User: How does a binder grip a surface that mixes greasy side chains, acidic groups and exposed backbone? My target is a cyclophilin-type PPIase domain protein from Flammeovirga, and the design is an 85-residue minibinder.

Target: MLIAEFLINGEQYDFFLFKEEDAPIATKRFRDLVEANVYDQWIVEFTVEDGVTKIGPQREFVPFSDRPLTRVDFNTKPHRYGFLSFVGADPYHVSDRLVIMLDSEEASDYDGVCSPIGMVATNHHVKIQSIEKGHIIEKITINDYPEEEILARKPAFI

Starting binder: GLDLGQKADLFYLLAARDLNRERQELKAAVAGSEDAERLRAAIDREADAKERRVWRFVQEVKRLGPDAGGLEPIIDAFLERQRRR

Co-folded model of the target and the binder:
């Protein structure tokens, strides 16, 4: 099972990636972007309590039209607290910017707005609330683990 | 607090969420109609058009940067209404 390990201001936050059959376009795009080191030194742009945490570039980019927009996955799971998703750019595409879903009651209202990539590991479910505006994405590493080694951390919806 | 660019990004996300909620409610309301498929397509087209307008507005705010101050009250009014919900 693939786990994206975010190093943010010295702390590790783990997100299980959805299986390819559940989010084929989003997971492939995310892995490609991580391998290209796109997220290195990105910043937590803001955090909204019971809303979202948004991650984007520190340096002024030309708007995300300078990167290929990615089609949304139509077979995505309903959003829940702890989802990692691409942010919508228009009704048919998402950008490379990320959100972490902190809304526990109305998260599914983001379905068709954001494209799910994965979900926070069970042991980090509360920990993601400690991510703050101005925190730096030092590195994202994607590792493949045998399911038996990570079963205790696996969220129910992966 | 959030700067104007960050407010604009939050504005887009919440507006897109509200449009998506509205489209799902409208689709549920027409589910039993003989014209359900045609009505769902029309609902999607209208919601998509509204979302594209919001997206273009946000891109203009970001393009203007410091000169976008006249647009901030629109964003602030929307964000304030979200807090009261």
């Amino acid at each position: 099972m693939l786990i994206a390990e975010f190093l943010i201001n010295g702390e590790q936050y783990d997100f299980f990636l959805f299986k390819e059959e559940d989010a084929p376009i989003a997971t492939k795009r995310f892995r490609d972007l991580v391998e290209a080191n796109v997220y290195d030194q990105w910043i937590v742009e803001f955090t909204v309590e019971d809303g979202v945490t948004k991650i984007g570039p520190q340096r002024e980019f030309v708007p995300f039209s300078d990167r290929p927009l990615t089609r949304v996955d139509f077979n995505t799971k309903p959003h829940r607290y702890g989802f990692l998703s691409f942010v919508g750019a228009d009704p048919y595409h998402v950008s490379d910017r990320l959100v972490i879903m902190l809304d526990s009651e109305e998260a599914s209202d983001y379905d068709g707005v954001c494209s799910p990539i994965g979900m926070v590991a069970t042991n980090h479910h509360v920990k993601i609330q400690s991510i703050e505006k101005g925190h730096i994405i030092e590195k994202i590493t994607i590792n493949d683990y045998p399911e038996e080694e990570i079963l205790a951390r696996k969220p129910a919806f992966i | 607090g959030l700067d104007l660019g960050q407010k604009a990004d939050l504005f887009y996300l919440l507006a897109a969420r509200d449009l998506n909620r509205e489209r799902q409610e409208l689709k549920a309301a027409v589910a039993g109609s003989e014209d359900a498929e045609r009505l769902r397509a029309a609902i999607d087209r209208e919601a998509d058009a509204k979302e594209r307008r919001v997206w273009r507005f946000v891109q203009e705010v970001k393009r203007l940067g410091p000169d976008a101050g006249g647009l901030e009250p629109i964003i602030d009014a929307f964000l304030e209404r979200q807090r009261r919900r």

Expert: It has to cover the nonpolar patches while giving polar groups suitable partners. Every structure and binding verdict here is computed, not measured. Each trial changes the best design so far, the incumbent.

User: Is Leu2Asn harmful or helpful to the complex?

Expert: Very harmful, by prediction. Leu2, in the binder's opening loop, rests against target Phe46, and with asparagine no reliable pose emerges. A polar amide probably covers that ring poorly.

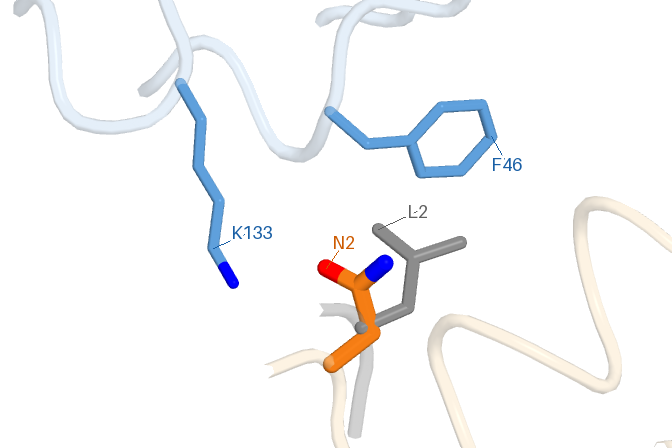
Leu2Asn, overlaid on the earlier pose, with the old side chain gray, the new orange, and target Phe46 and Lys133 blue. Throughout, dashed lines are the polar contacts of just the one model drawn; the text goes by what most predictions agree on, which may be fewer bonds.

User: Should Arg21Tyr be avoided?

Expert: Yes, predicted binding drops sharply. Arg21, on the binder's first helix, forms salt bridges with target Glu106 and Asp109. Neutral tyrosine cannot, which may explain why the variant finds no convincing placement.

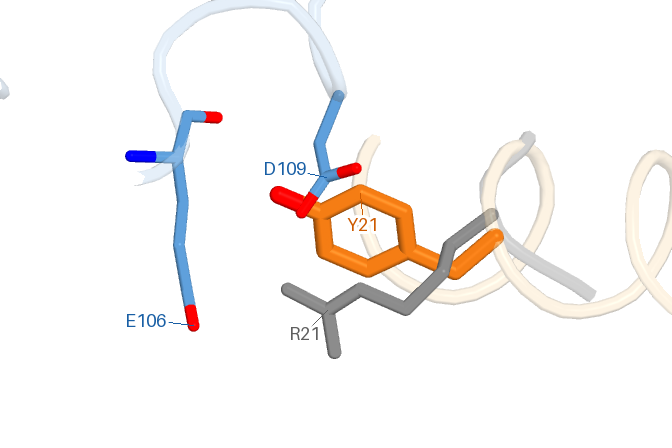
Arg21Tyr, overlaid on the earlier pose, beside target Glu106 and Asp109.

User: Does Gln6Ile + Leu14Glu + Asp48Gln lose or gain affinity?

Expert: It loses much predicted affinity. Ile6 still touches target Glu45 and Phe46 but gives up hydrogen bonds to the Glu45 backbone and Lys133. Binder position 48 loses its hydrogen bond to target Tyr92 and contact with Pro91, while position 14 stays marginal. No change can be blamed alone.

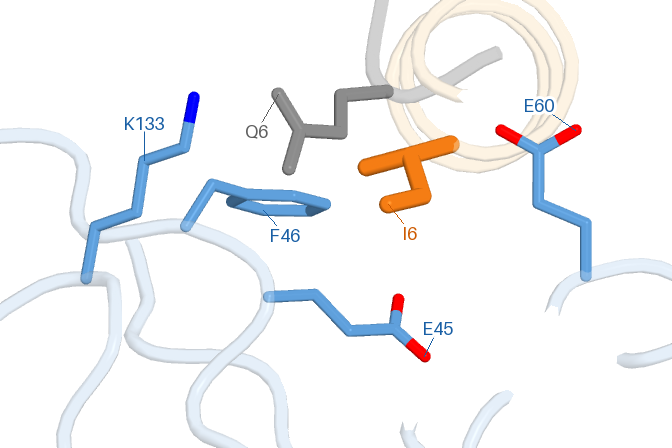
Gln6Ile beside target Glu45, Phe46 and Lys133.

User: Is Arg17Ile harmful or helpful?

Expert: Strongly harmful in the prediction. Binder Arg17 lies against target Asp109 and Tyr110, and the variant has no dependable pose. That acidic neighborhood probably prefers a long, positive side chain.

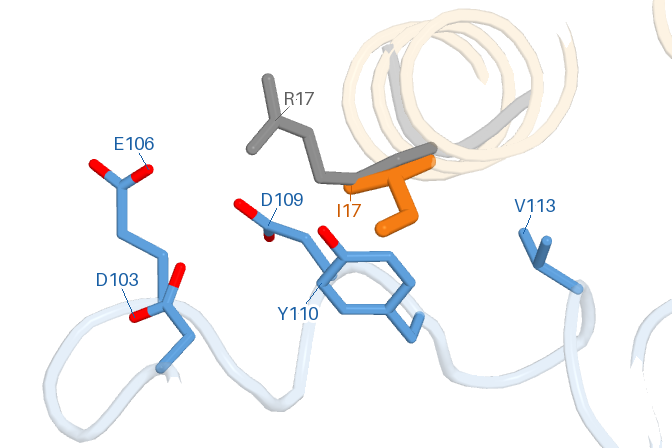
Arg17Ile, overlaid on the earlier pose, near target Asp109 and Tyr110.

User: Should Leu14Asp + Ala15Val + Arg21Lys be avoided?

Expert: Yes, expected binding falls steeply, with no credible complex. Binder Leu14 only grazes target Tyr110, Ala15 has no stable contact, and lysine preserves Arg21's charge, so the cause is unclear.

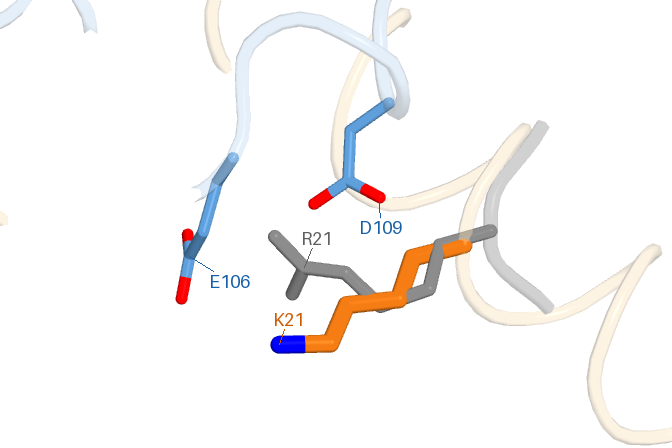
Arg21Lys with target Glu106 and Asp109.

User: Does Leu13Tyr + Arg17Ala + Trp55Arg lose or gain affinity?

Expert: It loses heavily, by prediction. In the incumbent, Leu13 meets target Val52 and Tyr110, Arg17 meets target Asp109 and Tyr110, and Trp55 hydrogen-bonds to the target's Ala89 backbone. The variant cannot be placed reliably, and the changes' effects are inseparable.

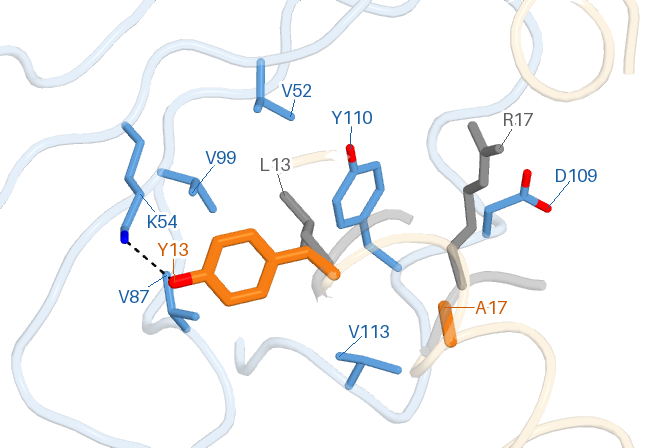
Leu13Tyr + Arg17Ala near target Val52, Asp109 and Tyr110.

User: Is Gln24Lys + Asp48Met + Glu51Arg harmful or helpful?

Expert: Helpful, by prediction, and it becomes the incumbent. Binder position 24, previously unengaged, now hydrogen-bonds to the target's Ser108 backbone. On the second helix, position 51, formerly against target Pro91, bonds to the Gly112 backbone. Met48 still covers target Pro91 and Tyr92, without aspartate's hydrogen bond. Long positive donors plausibly suit backbone carbonyls, though no change is isolated.

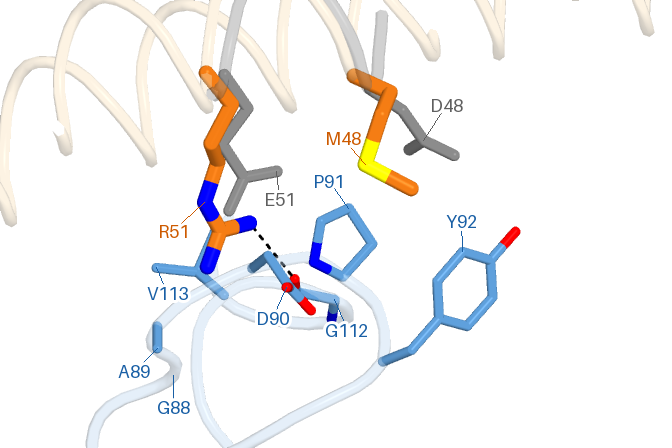
Asp48Met + Glu51Arg near target Pro91, Tyr92 and Gly112.

User: Should Leu4His + Gly5Tyr + Arg17Trp be avoided?

Expert: Yes, modelled binding drops. Trp17 keeps arginine's partners and adds a hydrogen bond to the target's Glu106 backbone, and Tyr5 reaches target Glu60. However, binder positions 4 and 66 let go of target Phe61. That, or the lost charge, may outweigh the gains.

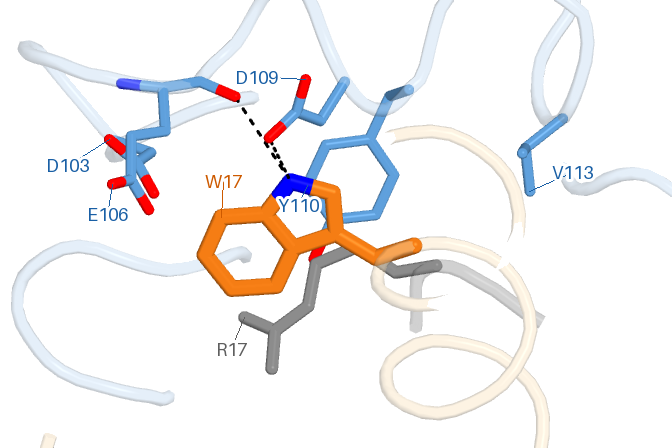
Arg17Trp with target Glu106, Asp109 and Tyr110.

User: Does Leu2Asn + Arg17Gln + Lys62Gly lose or gain affinity?

Expert: It suffers a large predicted loss. Binder position 2 leaves target Phe46 and Lys133 for Glu60, and Gly62 lacks lysine's hydrogen bond to the target's Val62 backbone. Gln17 keeps arginine's neighbors but not its charge. Leu2Asn, damaging alone earlier, probably contributes.

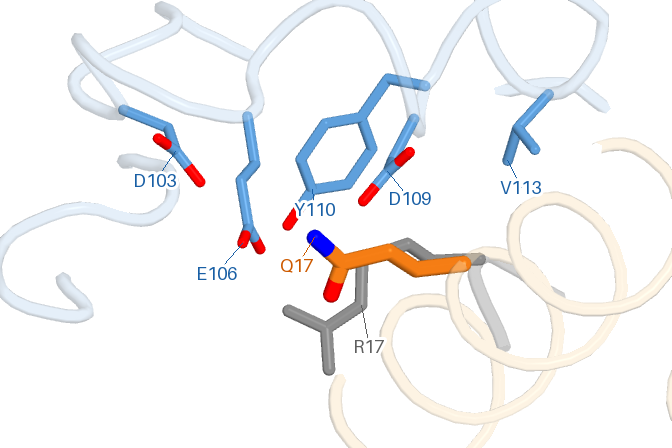
Arg17Gln near target Asp109 and Tyr110.

User: Is Arg52Pro harmful or helpful?

Expert: Neither; it is predicted to be roughly neutral, and the incumbent stays. Neither residue steadily touches the target here, although proline generally strains a helix.

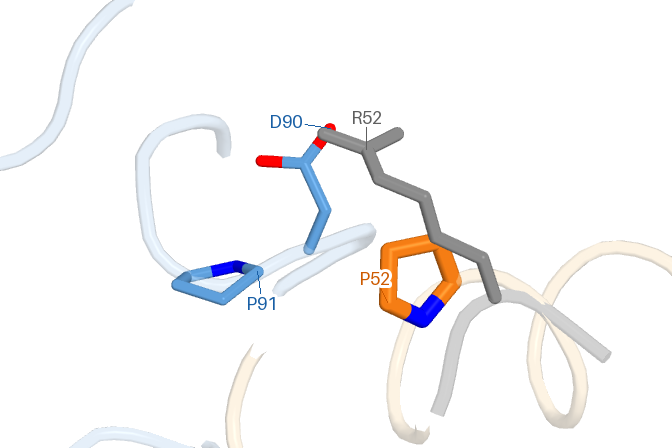
Arg52Pro near target Asp90 and Pro91.

User: Should Leu10Val be avoided?

Expert: Not necessarily; computed binding is similar, though the change is not kept. The shorter valine retains target Phe46 but loses Val48. Some neighboring contacts also go, perhaps offset by binder Trp55 reaching target Leu69.

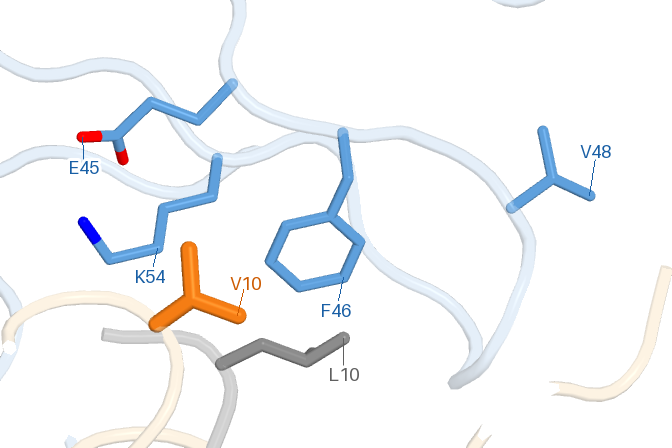
Leu10Val with target Phe46 and Val48.

User: Does Gln82Glu lose or gain affinity?

Expert: It gains predicted affinity and is carried forward. Position 82, on the binder's third helix, has no lasting target contact before or after, so contacts do not explain this.

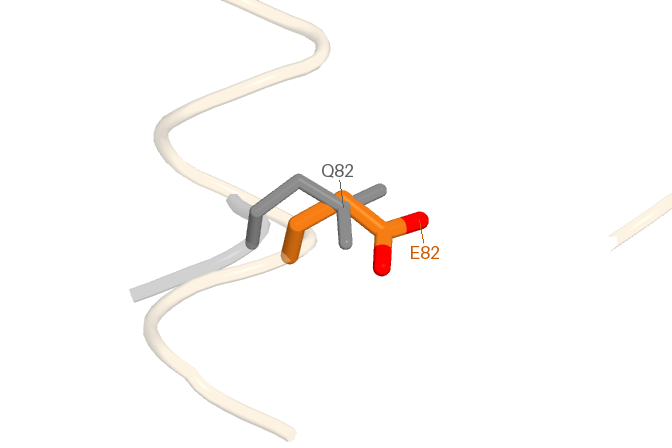
Gln82Glu, with no target residue close enough to draw.

User: Is Tyr12Lys + Asn20Asp + Gln59Tyr harmful or helpful?

Expert: Very harmful, as modelled. Lys12 abandons tyrosine's hold on target Phe64 and Ala89. Asp20 touches target Val113 but loses asparagine's hydrogen bonds to the Asp109 and Asp111 backbone, probably because a carboxylate cannot donate them. Tyr59 picks up target Phe61 without rescuing the combination.

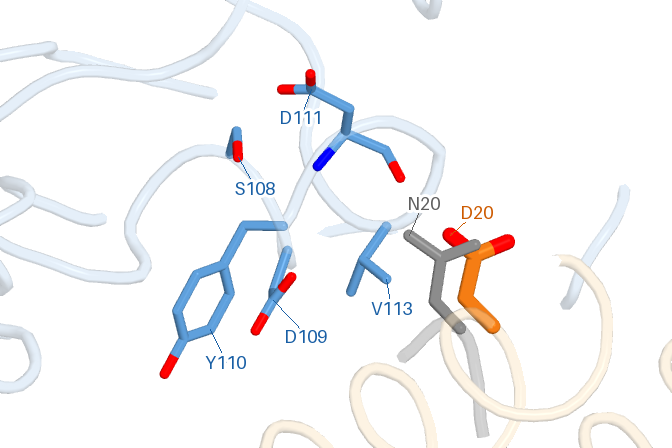
Asn20Asp near target Asp109, Asp111 and Val113.

User: Should Tyr12Ser + Leu13Phe + Lys62Phe be avoided?

Expert: Yes, predicted binding is far weaker. Phe13 reaches beyond target Val87 to residues including Phe46, Val52 and Tyr110. But Ser12 loses target Phe64 and Ala89, and Phe62 loses the hydrogen bond to target Val62. Broader contact at one position does not guarantee a better interface.

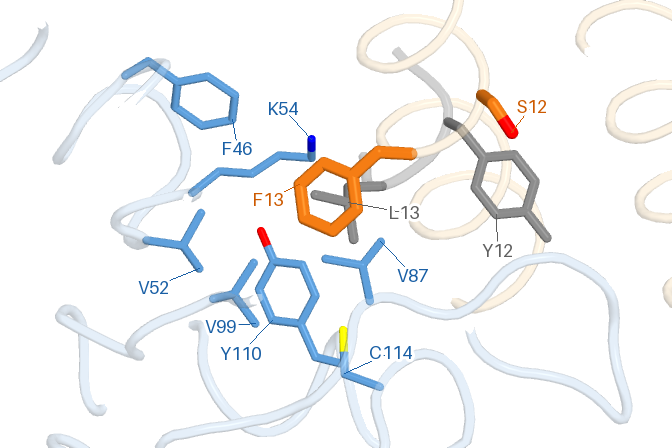
Tyr12Ser + Leu13Phe with target Phe46, Val52, Val87 and Tyr110.

User: Does Ala16Arg lose or gain affinity?

Expert: It loses a great deal of computed affinity. Arg16 keeps alanine's contact with target Val113 and bonds to the Ala89 and Gly112 backbone, but binder Arg51 loses its own bond to Gly112. The larger side chain seems to compete with that neighbor.

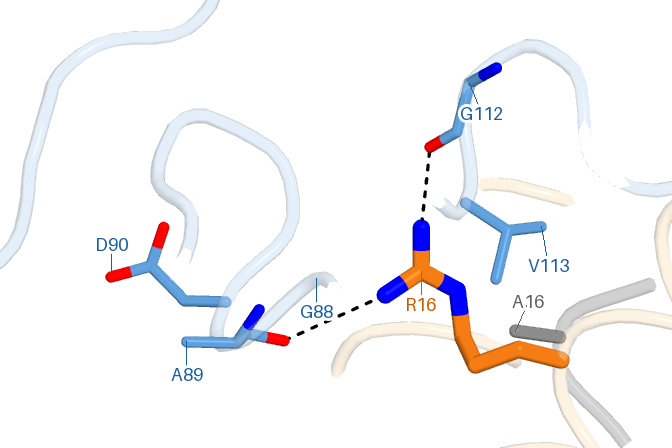
Ala16Arg near target Ala89, Gly112 and Val113.

User: Is Leu4Met + Arg17Tyr + Arg51Asp harmful or helpful?

Expert: Severely harmful, by prediction, leaving no trustworthy pose. In the incumbent, Leu4 has no steady partner, Arg17 meets target Asp109 and Tyr110, and Arg51 engages target Pro91, Gly112 and Val113. Removing both arginines and adding an acid probably suits this acidic surface poorly.

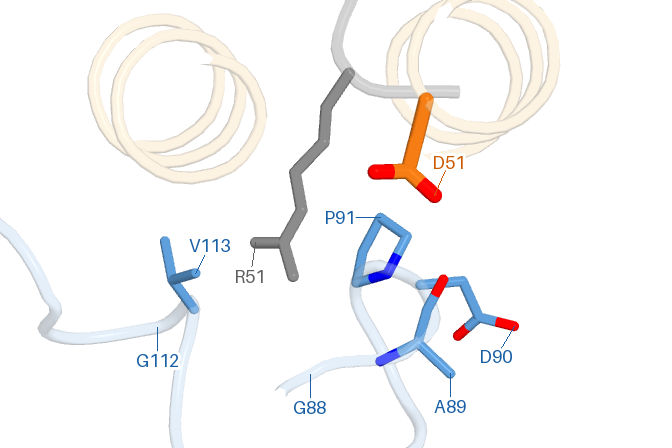
Arg51Asp near target Asp90, Pro91 and Gly112.

User: Which design is best overall?

Expert: The one carrying Gln24Lys + Asp48Met + Glu51Arg + Gln82Glu. It is predicted to bind far better than the start, with a confidently modelled interface.

Final binder: GLDLGQKADLFYLLAARDLNRERKELKAAVAGSEDAERLRAAIDREAMAKRRRVWRFVQEVKRLGPDAGGLEPIIDAFLERERRR

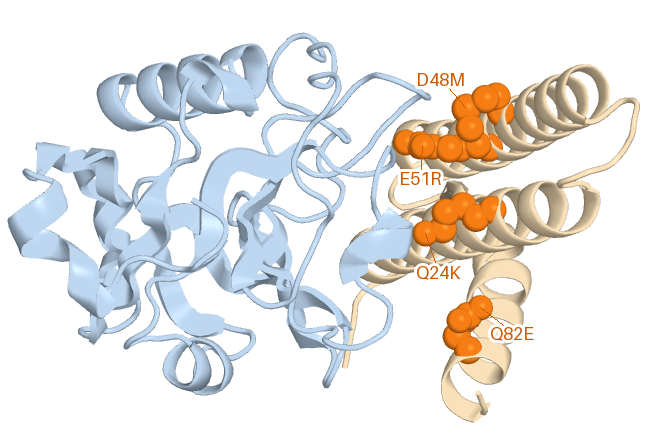
The final complex, with the target pale blue, the binder pale orange and changed side chains as orange spheres.

User: What does this target want from a binder?

Expert: The predictions favor nonpolar binder residues at 2, 10 and 13 for target Phe46, Val48 and Val87, and aromatic Tyr12 and Trp55 against target Phe64 and Ala89. They favor positive side chains at 17, 21 and 24 around target Asp109, and hydrogen-bond donors at 6, 20, 51 and 62 for the target's backbone. Methionine at 48 fits beside target Pro91, and small alanine at 16 beside target Val113.

They disfavor asparagine at 2, replacing Arg17 or Arg21, and arginine at 16. Support for most other positions is less direct, resting on modelled contacts or combined changes.